# Design review of a minibinder against L-rhamnose mutarotase

The starting design was a 93-residue minibinder that laid two helices against L-rhamnose mutarotase from Bacteroidota.

Target sequence: MHKVAFRMQLKPGMKEEYERRHAAIWPELVQLLKENGIADYTIFLDEETDTLFAVQCLTGKSSQELGKTDVVQRWWKYMADIMETNTDFSPVSTPLTKVFHLD

Starting design: SLSRRERRRLERQLRRLQRQHRRPFRQYLRVKAEYEAQQEALGGEEGEEGEREREEFEARKAVFEVEMFRLGLQMREIRRALRQDDRARAAQQ

Computed backbone of the complex, before any changes:
């Protein structure tokens, strides 16, 4: 198990809607994430920049192929109106370098 | 750093902007849901009617997006000022 993090960009003023959509996150998406070894998935917002910082634990398997699934593509398209996205609706995303971990 | 009165004024302005932003966004969501229902009823057929409806929706969407973006930027500016005040107060401790 190891931690990964990345940052994404929320459109200005969309904090409450982002929270609302995740409070009603699709059970199908939650199940997919769990089945693919994604745990402890936490997203922070920097309100000065509307930058989202996602941190998750991976249990052995890469989650890179999840973007090819129907569920994830539908979630991306659903969220695209409140985030900055690439042309395929995936959120513009930048991996972050882990520099420290303390148990 | 901001006086207590100045800080409370910014906090009230932020809440006002949040309320102003919420209304057009909810209207947008309603319009989007209606459009999506119309497209489902058409069974995915574009045709001239479907294309016209899509163009109309996109035009309405663009208007909402501009309004929401403008209000969102104003809220961000206030949040930055409040955070700068937080940092200034911490530095004075």
């Amino acid at each position: 198990m190891h931690k990964v993090a990345f940052r994404m960009q929320l459109k200005p003023g969309m904090k409450e809607e982002y929270e609302r959509r995740h409070a009603a996150i699709w059970p199908e998406l939650v199940q997919l994430l769990k089945e693919n070894g994604i745990a402890d998935y936490t997203i922070f917002l920097d309100e000065e920049t509307d930058t989202l910082f996602a941190v998750q634990c991976l249990t052995g398997k890469s989650s890179q192929e999840l973007g090819k699934t129907d569920v994830v593509q539908r979630w991306w398209k659903y969220m695209a109106d409140i985030m900055e996205t690439n042309t395929d609706f995936s959120p513009v995303s930048t991996p972050l370098t882990k520099v420290f971990h303390l148990d | 750093s901001l006086s207590r009165r100045e800080r409370r004024r910014l906090e009230r302005q932020l809440r006002r902007l949040q309320r102003q932003h919420r209304r057009p966004f909810r209207q947008y969501l309603r319009v989007k849901a209606e459009y999506e229902a119309q497209q489902e009823a058409l069974g995915g057929e574009e045709g001239e009617e479907g294309e016209r409806e899509r163009e109309e929706f996109e035009a309405r969407k663009a208007v909402f997006e501009v309004e929401m973006f403008r209000l969102g930027l104003q809220m961000r500016e206030i949040r930055r000022a409040l955070r700068q005040d937080d940092r200034a107060r911490a530095a004075q401790q």

The binder's first helix lay across target Gly13, Met14 and Glu17 and reached Asp81 and Ile82. Its second covered the target loop from Pro12 to Met14 and presented a row of arginines to the acidic loop from Glu47 to Asp50. All structures and binding changes were computed by a model, not measured.

Design 1. Phenylalanine went in place of His21, which rested on target Gly13 and Met14, and alanine in place of Gln84, which grazed target Glu48. The pair was predicted to improve binding, and this design became the current lead. Phe21 covered the same residues, Ala84 made no lasting contact, and binder Arg76 left target Pro12. A nonpolar ring may suit the surface beside glycine and methionine, although neither mutation was tested alone.

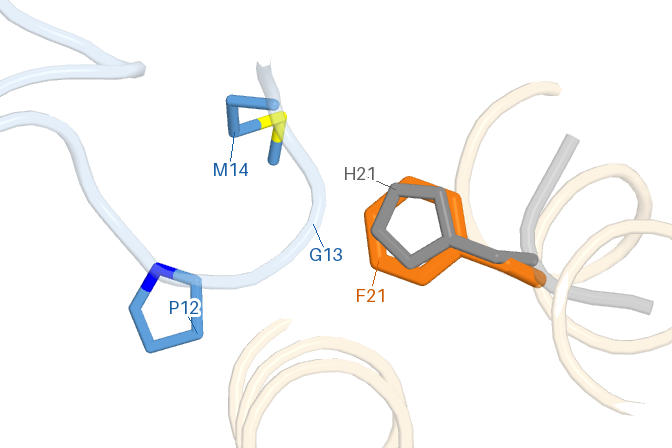
Phenylalanine in place of His21 near target Pro12, Gly13 and Met14, with the old side chain gray, the new one orange and target residues blue. Each close-up shows one of several predicted models, with close polar atoms joined by dashes; the text follows the consensus of the predictions, so the two can differ.

Design 2. This design had lysine in place of Gln18, leucine in place of Met68 and lysine in place of Phe69. Gln18 had brushed target Glu16, while Met68 and Phe69 lay against target Met14 and Pro12, respectively. The combination was computed to be favorable and was carried forward. Lys18 formed a salt bridge with target Glu16, as did binder Glu65 with target Lys11. Leu68 touched the target only lightly and Lys69 had no steady partner, so the new charge pairs may have outweighed the lost packing.

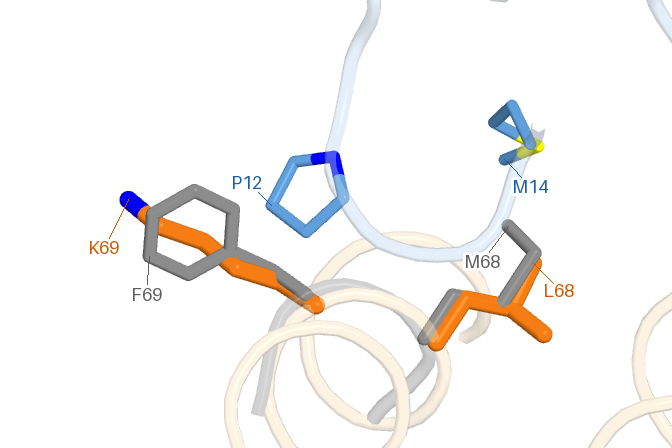
Leucine in place of Met68 and lysine in place of Phe69, with target Pro12 and Met14.

Design 3. Arginine was put in place of Leu29, which skimmed target Glu17 and Arg21, and lysine in place of Arg80, which lay against target Glu48 and hydrogen-bonded to its backbone. By the model, this design was less likely to bind than the current lead and was dropped. Arg29 sat near target Arg20, Lys80 lacked the hydrogen bond, and binder Glu65 lost its salt bridge. Charge repulsion or the missing bonds could each have contributed.

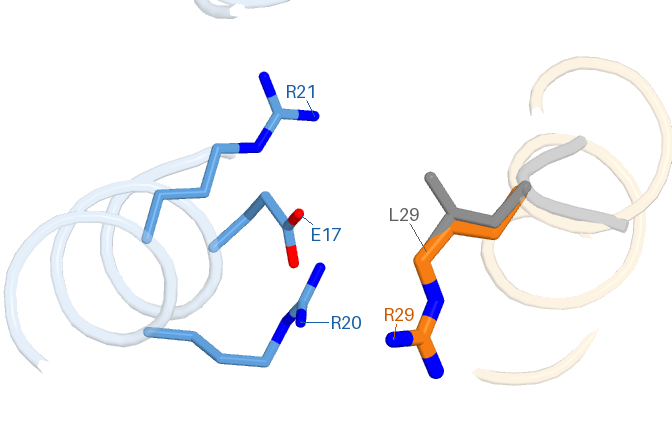
Arginine in place of Leu29, with target Glu17, Arg20 and Arg21.

Design 4. The mutations were valine in place of Phe21, which covered target Gly13 and Met14, and serine in place of Glu65, the partner of target Lys11. They were predicted to be severely damaging and were not kept. Val21 hardly reached the loop, Ser65 offered no salt bridge, and binder Arg76 no longer pressed against target Asp50. Both replacements were probably too short, though their effects could not be separated.

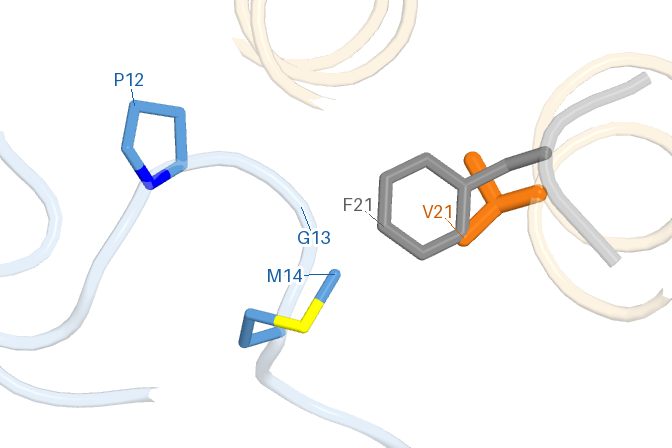
Valine in place of Phe21, with target Pro12, Gly13 and Met14.

Design 5. Leucine went in place of Lys32, methionine in place of Arg76 and alanine in place of Arg80. Lys32 and Arg76 had formed salt bridges with target Asp81 and Asp50, respectively, and Arg80 had bonded to the backbone of target Glu48. The set was computed to be highly unfavorable, and the current lead stood. The model could not place the binder reliably, plausibly because three positive charges facing an acidic surface were gone.

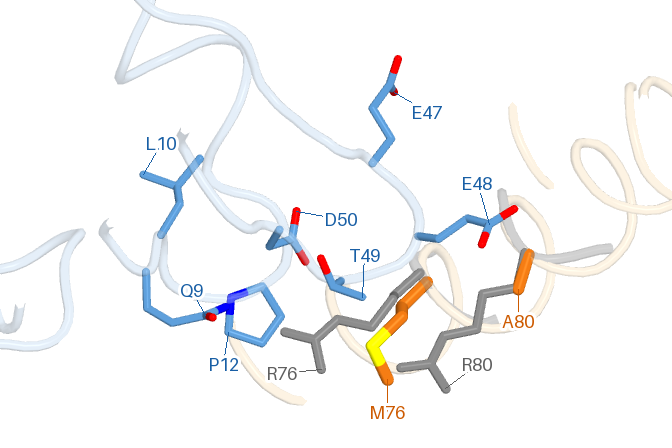
Methionine in place of Arg76 and alanine in place of Arg80, overlaid on the earlier pose near target Pro12 and Glu47 to Asp50.

Design 6. The only mutation was leucine in place of Phe21, the ring over target Gly13 and Met14. It was predicted to impair binding greatly, so phenylalanine stayed. Leu21 still met both residues, and binder Leu68 gained packing against target Met14, so the contacts did not explain the loss. A flat ring may fit this loop in a way that a branched hydrophobic side chain cannot.

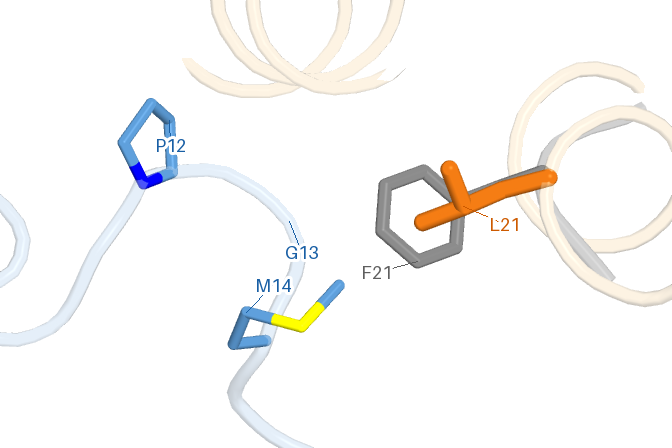
Leucine in place of Phe21, with target Pro12, Gly13 and Met14.

Design 7. This design carried aspartate in place of Gly72, histidine in place of Arg80 and serine in place of Arg83. Gly72 had grazed target Pro12 and Gly13, both arginines had leaned on target Glu48, and Arg83 had paired with target Glu47. It was far less likely to bind, by the model, and was discarded. No dependable arrangement emerged. Crowding at position 72 and weaker attraction to the acidic loop were both possible causes.

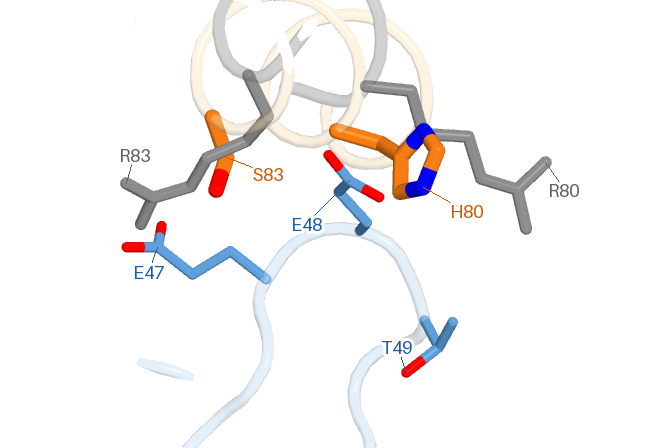
Serine in place of Arg83 and histidine in place of Arg80, overlaid on the earlier pose near target Glu47, Glu48 and Thr49.

Design 8. Alanine was tried in place of Leu29, at the edge of target Glu17 and Arg21, with glutamate in place of Lys32, which paired with target Asp81 close to Arg21. The result was computed to be unfavorable, and neither was retained. Neither new side chain held a contact. Binder Tyr28 also lost its hydrogen bond to target Asp81, binder Glu65 its salt bridge, and binder Arg76 its packing against target Asp50. Reversing the charge at position 32 may have unsettled the wider interface.

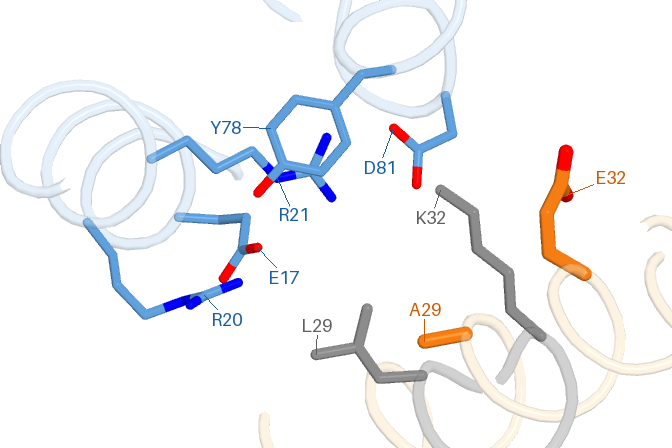
Glutamate in place of Lys32 and alanine in place of Leu29, with target Glu17, Arg20, Arg21, Tyr78 and Asp81.

Design 9. Isoleucine went in place of Arg79, which formed a salt bridge with target Glu47 and lay near target Lys15. This mutation was predicted to be advantageous and joined the current lead. Ile79 still rested against Glu47. Relief from repulsion by Lys15 was apparently worth more than the salt bridge, perhaps because binder Arg83 already paired with the same glutamate.

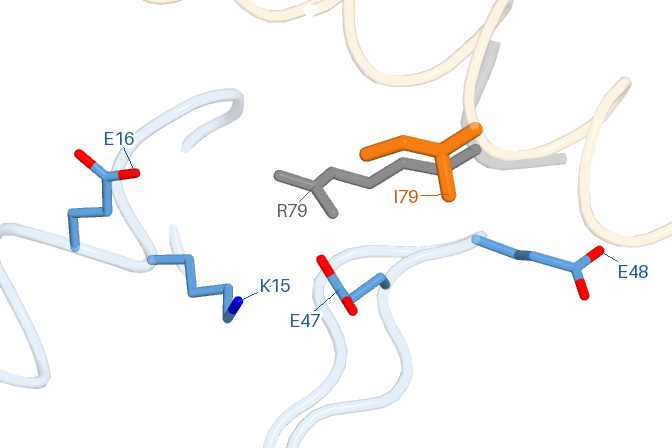
Isoleucine in place of Arg79, with target Lys15, Glu16, Glu47 and Glu48.

Design 10. Histidine was put in place of both Met75, which brushed target Gly13, and Arg76, which lay along target Glu48 and paired with Asp50. Predicted binding was sharply impaired, and the pair was set aside. The binder's position became uncertain. Histidine is shorter than arginine and mostly neutral, so it probably could not keep the salt bridge, though position 75 may also have mattered.

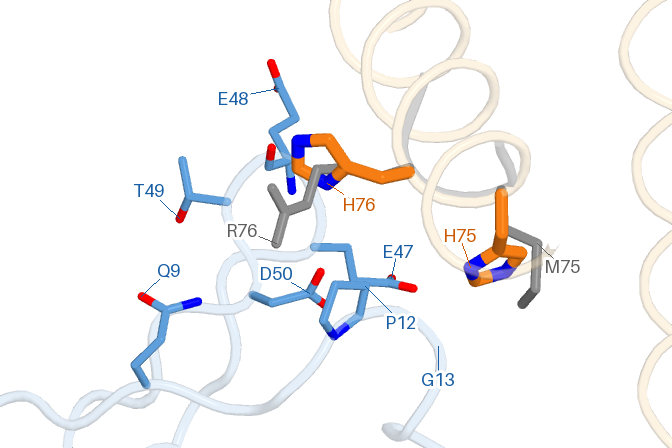
Histidine in place of Arg76 and Met75, overlaid on the earlier pose near target Pro12, Gly13, Glu48 and Asp50.

Design 11. The mutations were leucine in place of Phe21, alanine in place of Leu73 and leucine in place of Arg87. Phe21 and Leu73 had covered target Pro12 to Met14 between them, and Arg87 had paired with target Glu48. The model rated this design much less likely to bind, and it was dropped. No reliable contacts could be read. Given design 6, Leu21 could have sufficed for the loss, leaving the other mutations' roles unclear.

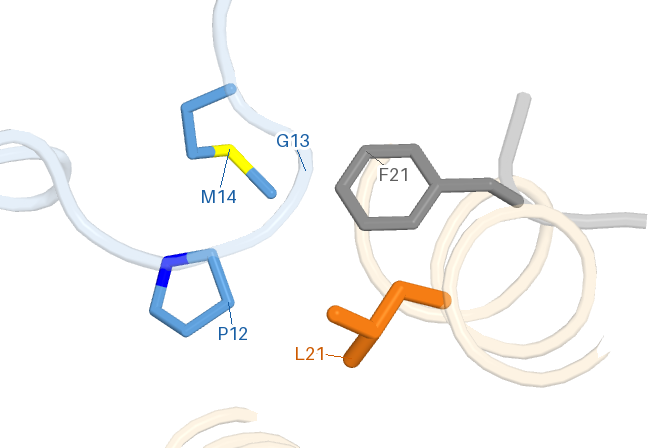
Leucine in place of Phe21, beside target Pro12, Gly13 and Met14.

Design 12. Glutamine went in place of Glu51, a second-helix residue with no regular target partner. The mutation was predicted to be tolerated, with no clear gain, and was not adopted. Gln51 likewise stayed clear of the target, so this charge was probably too remote to matter.

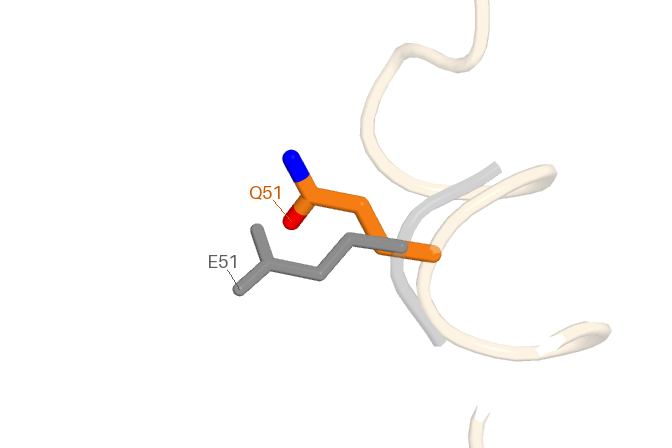
Glutamine in place of Glu51, with no target residue near enough to draw.

Design 13. This design had arginine in place of Lys18, histidine in place of Lys32 and aspartate in place of Arg83. Lys18 by then only grazed target Glu16, while Lys32 and Arg83 paired with target Asp81 and Glu47, respectively. The combination was computed to be strongly unfavorable and was rejected. The model found no convincing placement. Both salt bridges were probably lost, and Asp83 would have faced acids of the target with a like charge.

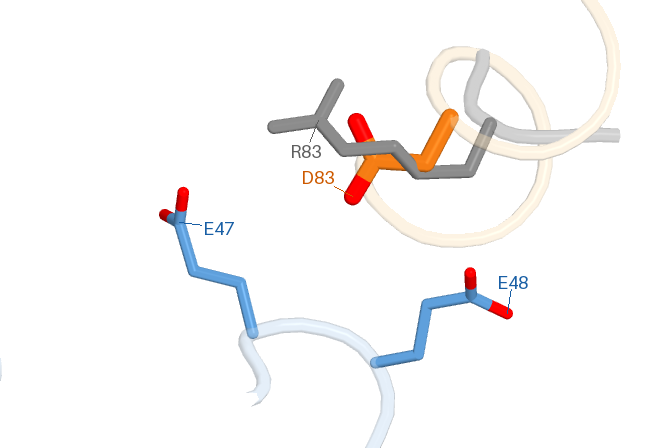
Aspartate in place of Arg83, overlaid on the earlier pose near target Glu47 and Glu48.

Design 14. Asparagine was tried in place of Tyr28, which lay against target Asp81 and hydrogen-bonded to it, with valine in place of Leu68, which skimmed target Pro12 and Met14. The pair was predicted to be damaging, leaving the current lead unchanged. Asn28 made no lasting contact, and Val68 merely brushed Met14. Asparagine can form hydrogen bonds but probably lacked the reach, and the smaller Val68 may have added to the loss.

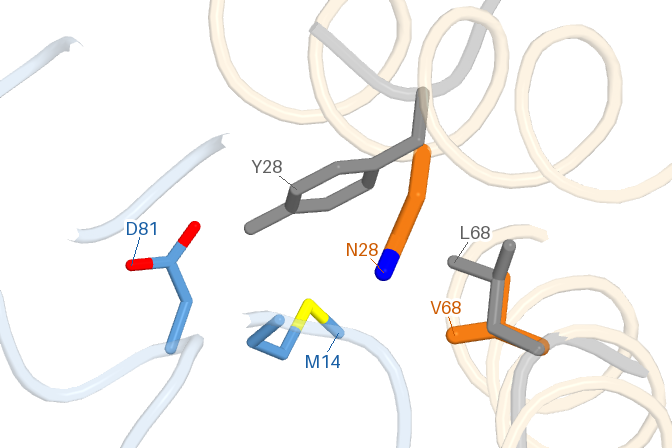
Valine in place of Leu68 and asparagine in place of Tyr28, with target Met14 and Asp81.

Design 15. Phenylalanine went in place of Tyr28, proline in place of Leu73 and histidine in place of Arg87. The old residues had engaged target Asp81, Pro12 and Glu48, respectively. The set was predicted to impair binding severely and was not kept. The complex could not be modelled with confidence. Proline may have distorted the second helix, while Phe28 lacked the bonding hydroxyl and His87 a dependable charge.

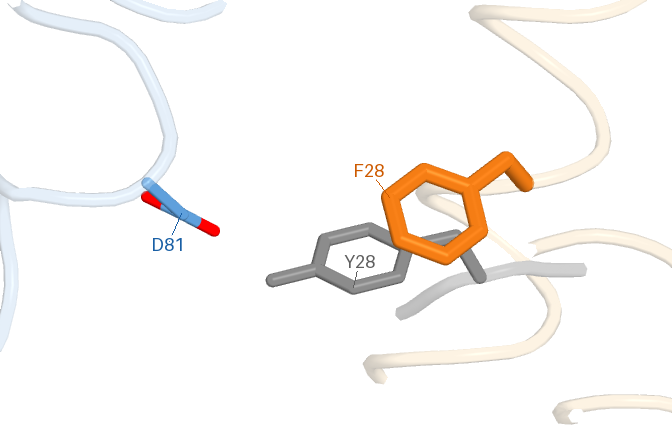
Phenylalanine in place of Tyr28, with target Asp81.

Design 16. Alanine was put in place of Glu77, on the second helix and without a steady target contact. By the model, this design was about as likely to bind as the current lead, which was retained. Ala77 found no partner either, suggesting that this side chain contributed little to the interface.

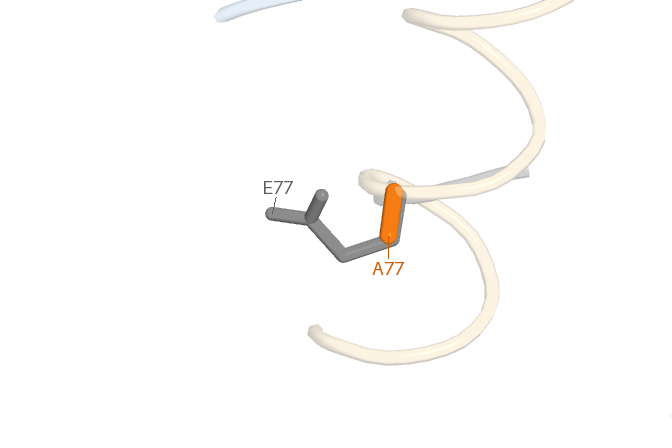
Alanine in place of Glu77, with no target residue within drawing range.

Design 17. Methionine went in place of Leu73, which sat against target Pro12. The mutation was computed to be neutral, and leucine remained. Met73 made the same contact, so either nonpolar side chain seemed able to cover the proline ring.

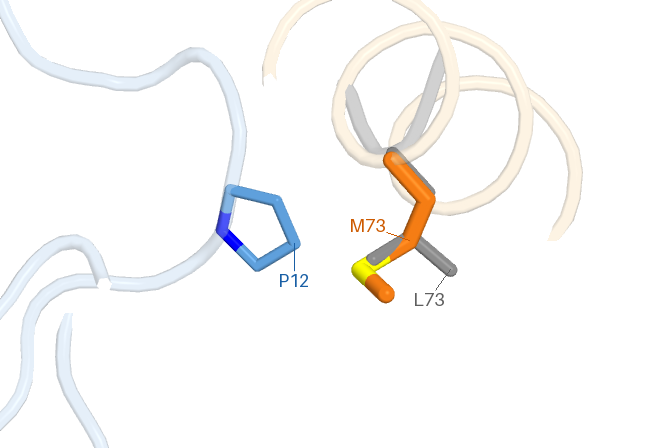
Methionine in place of Leu73, with target Pro12.

The best overall was design 9, which carried Lys18, Phe21, Leu68, Lys69, Ile79 and Ala84. Its interface was confidently modelled, and it was predicted to be far more likely to bind than the starting design.

Final design: SLSRRERRRLERQLRRLKRQFRRPFRQYLRVKAEYEAQQEALGGEEGEEGEREREEFEARKAVFEVELKRLGLQMREIIRALRADDRARAAQQ

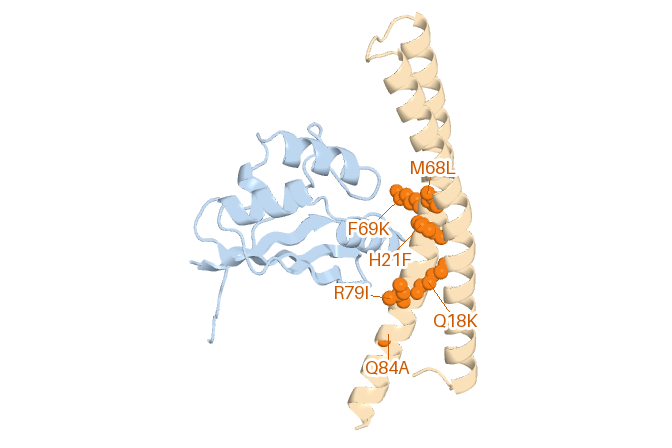
The final complex, with the target pale blue, the binder pale orange and side chains that differ from the start as orange spheres.

The predictions favored nonpolar cover for the target loop from Pro12 to Met14: phenylalanine at binder position 21, and leucine or methionine at 73. Binder Phe25 lay against target Met14, Glu17 and Ile82 but was never varied. Around this patch they favored long side chains matched to the target's charges, with binder Tyr28 and Lys32 at target Asp81, binder Glu65 at target Lys11, and binder arginines 76, 80, 83 and 87 along target Glu47 to Asp50. Support for these polar positions came from combined mutations, so their individual weights remained uncertain.

Positive charge was not favored everywhere, since isoleucine fared better than arginine at position 79, near target Lys15. The predictions argued against leucine or valine at 21 and, less directly, against arginine at 29, aspartate at 72, proline within the second helix, and stripping or reversing the charges of Lys32 and the remaining arginine row.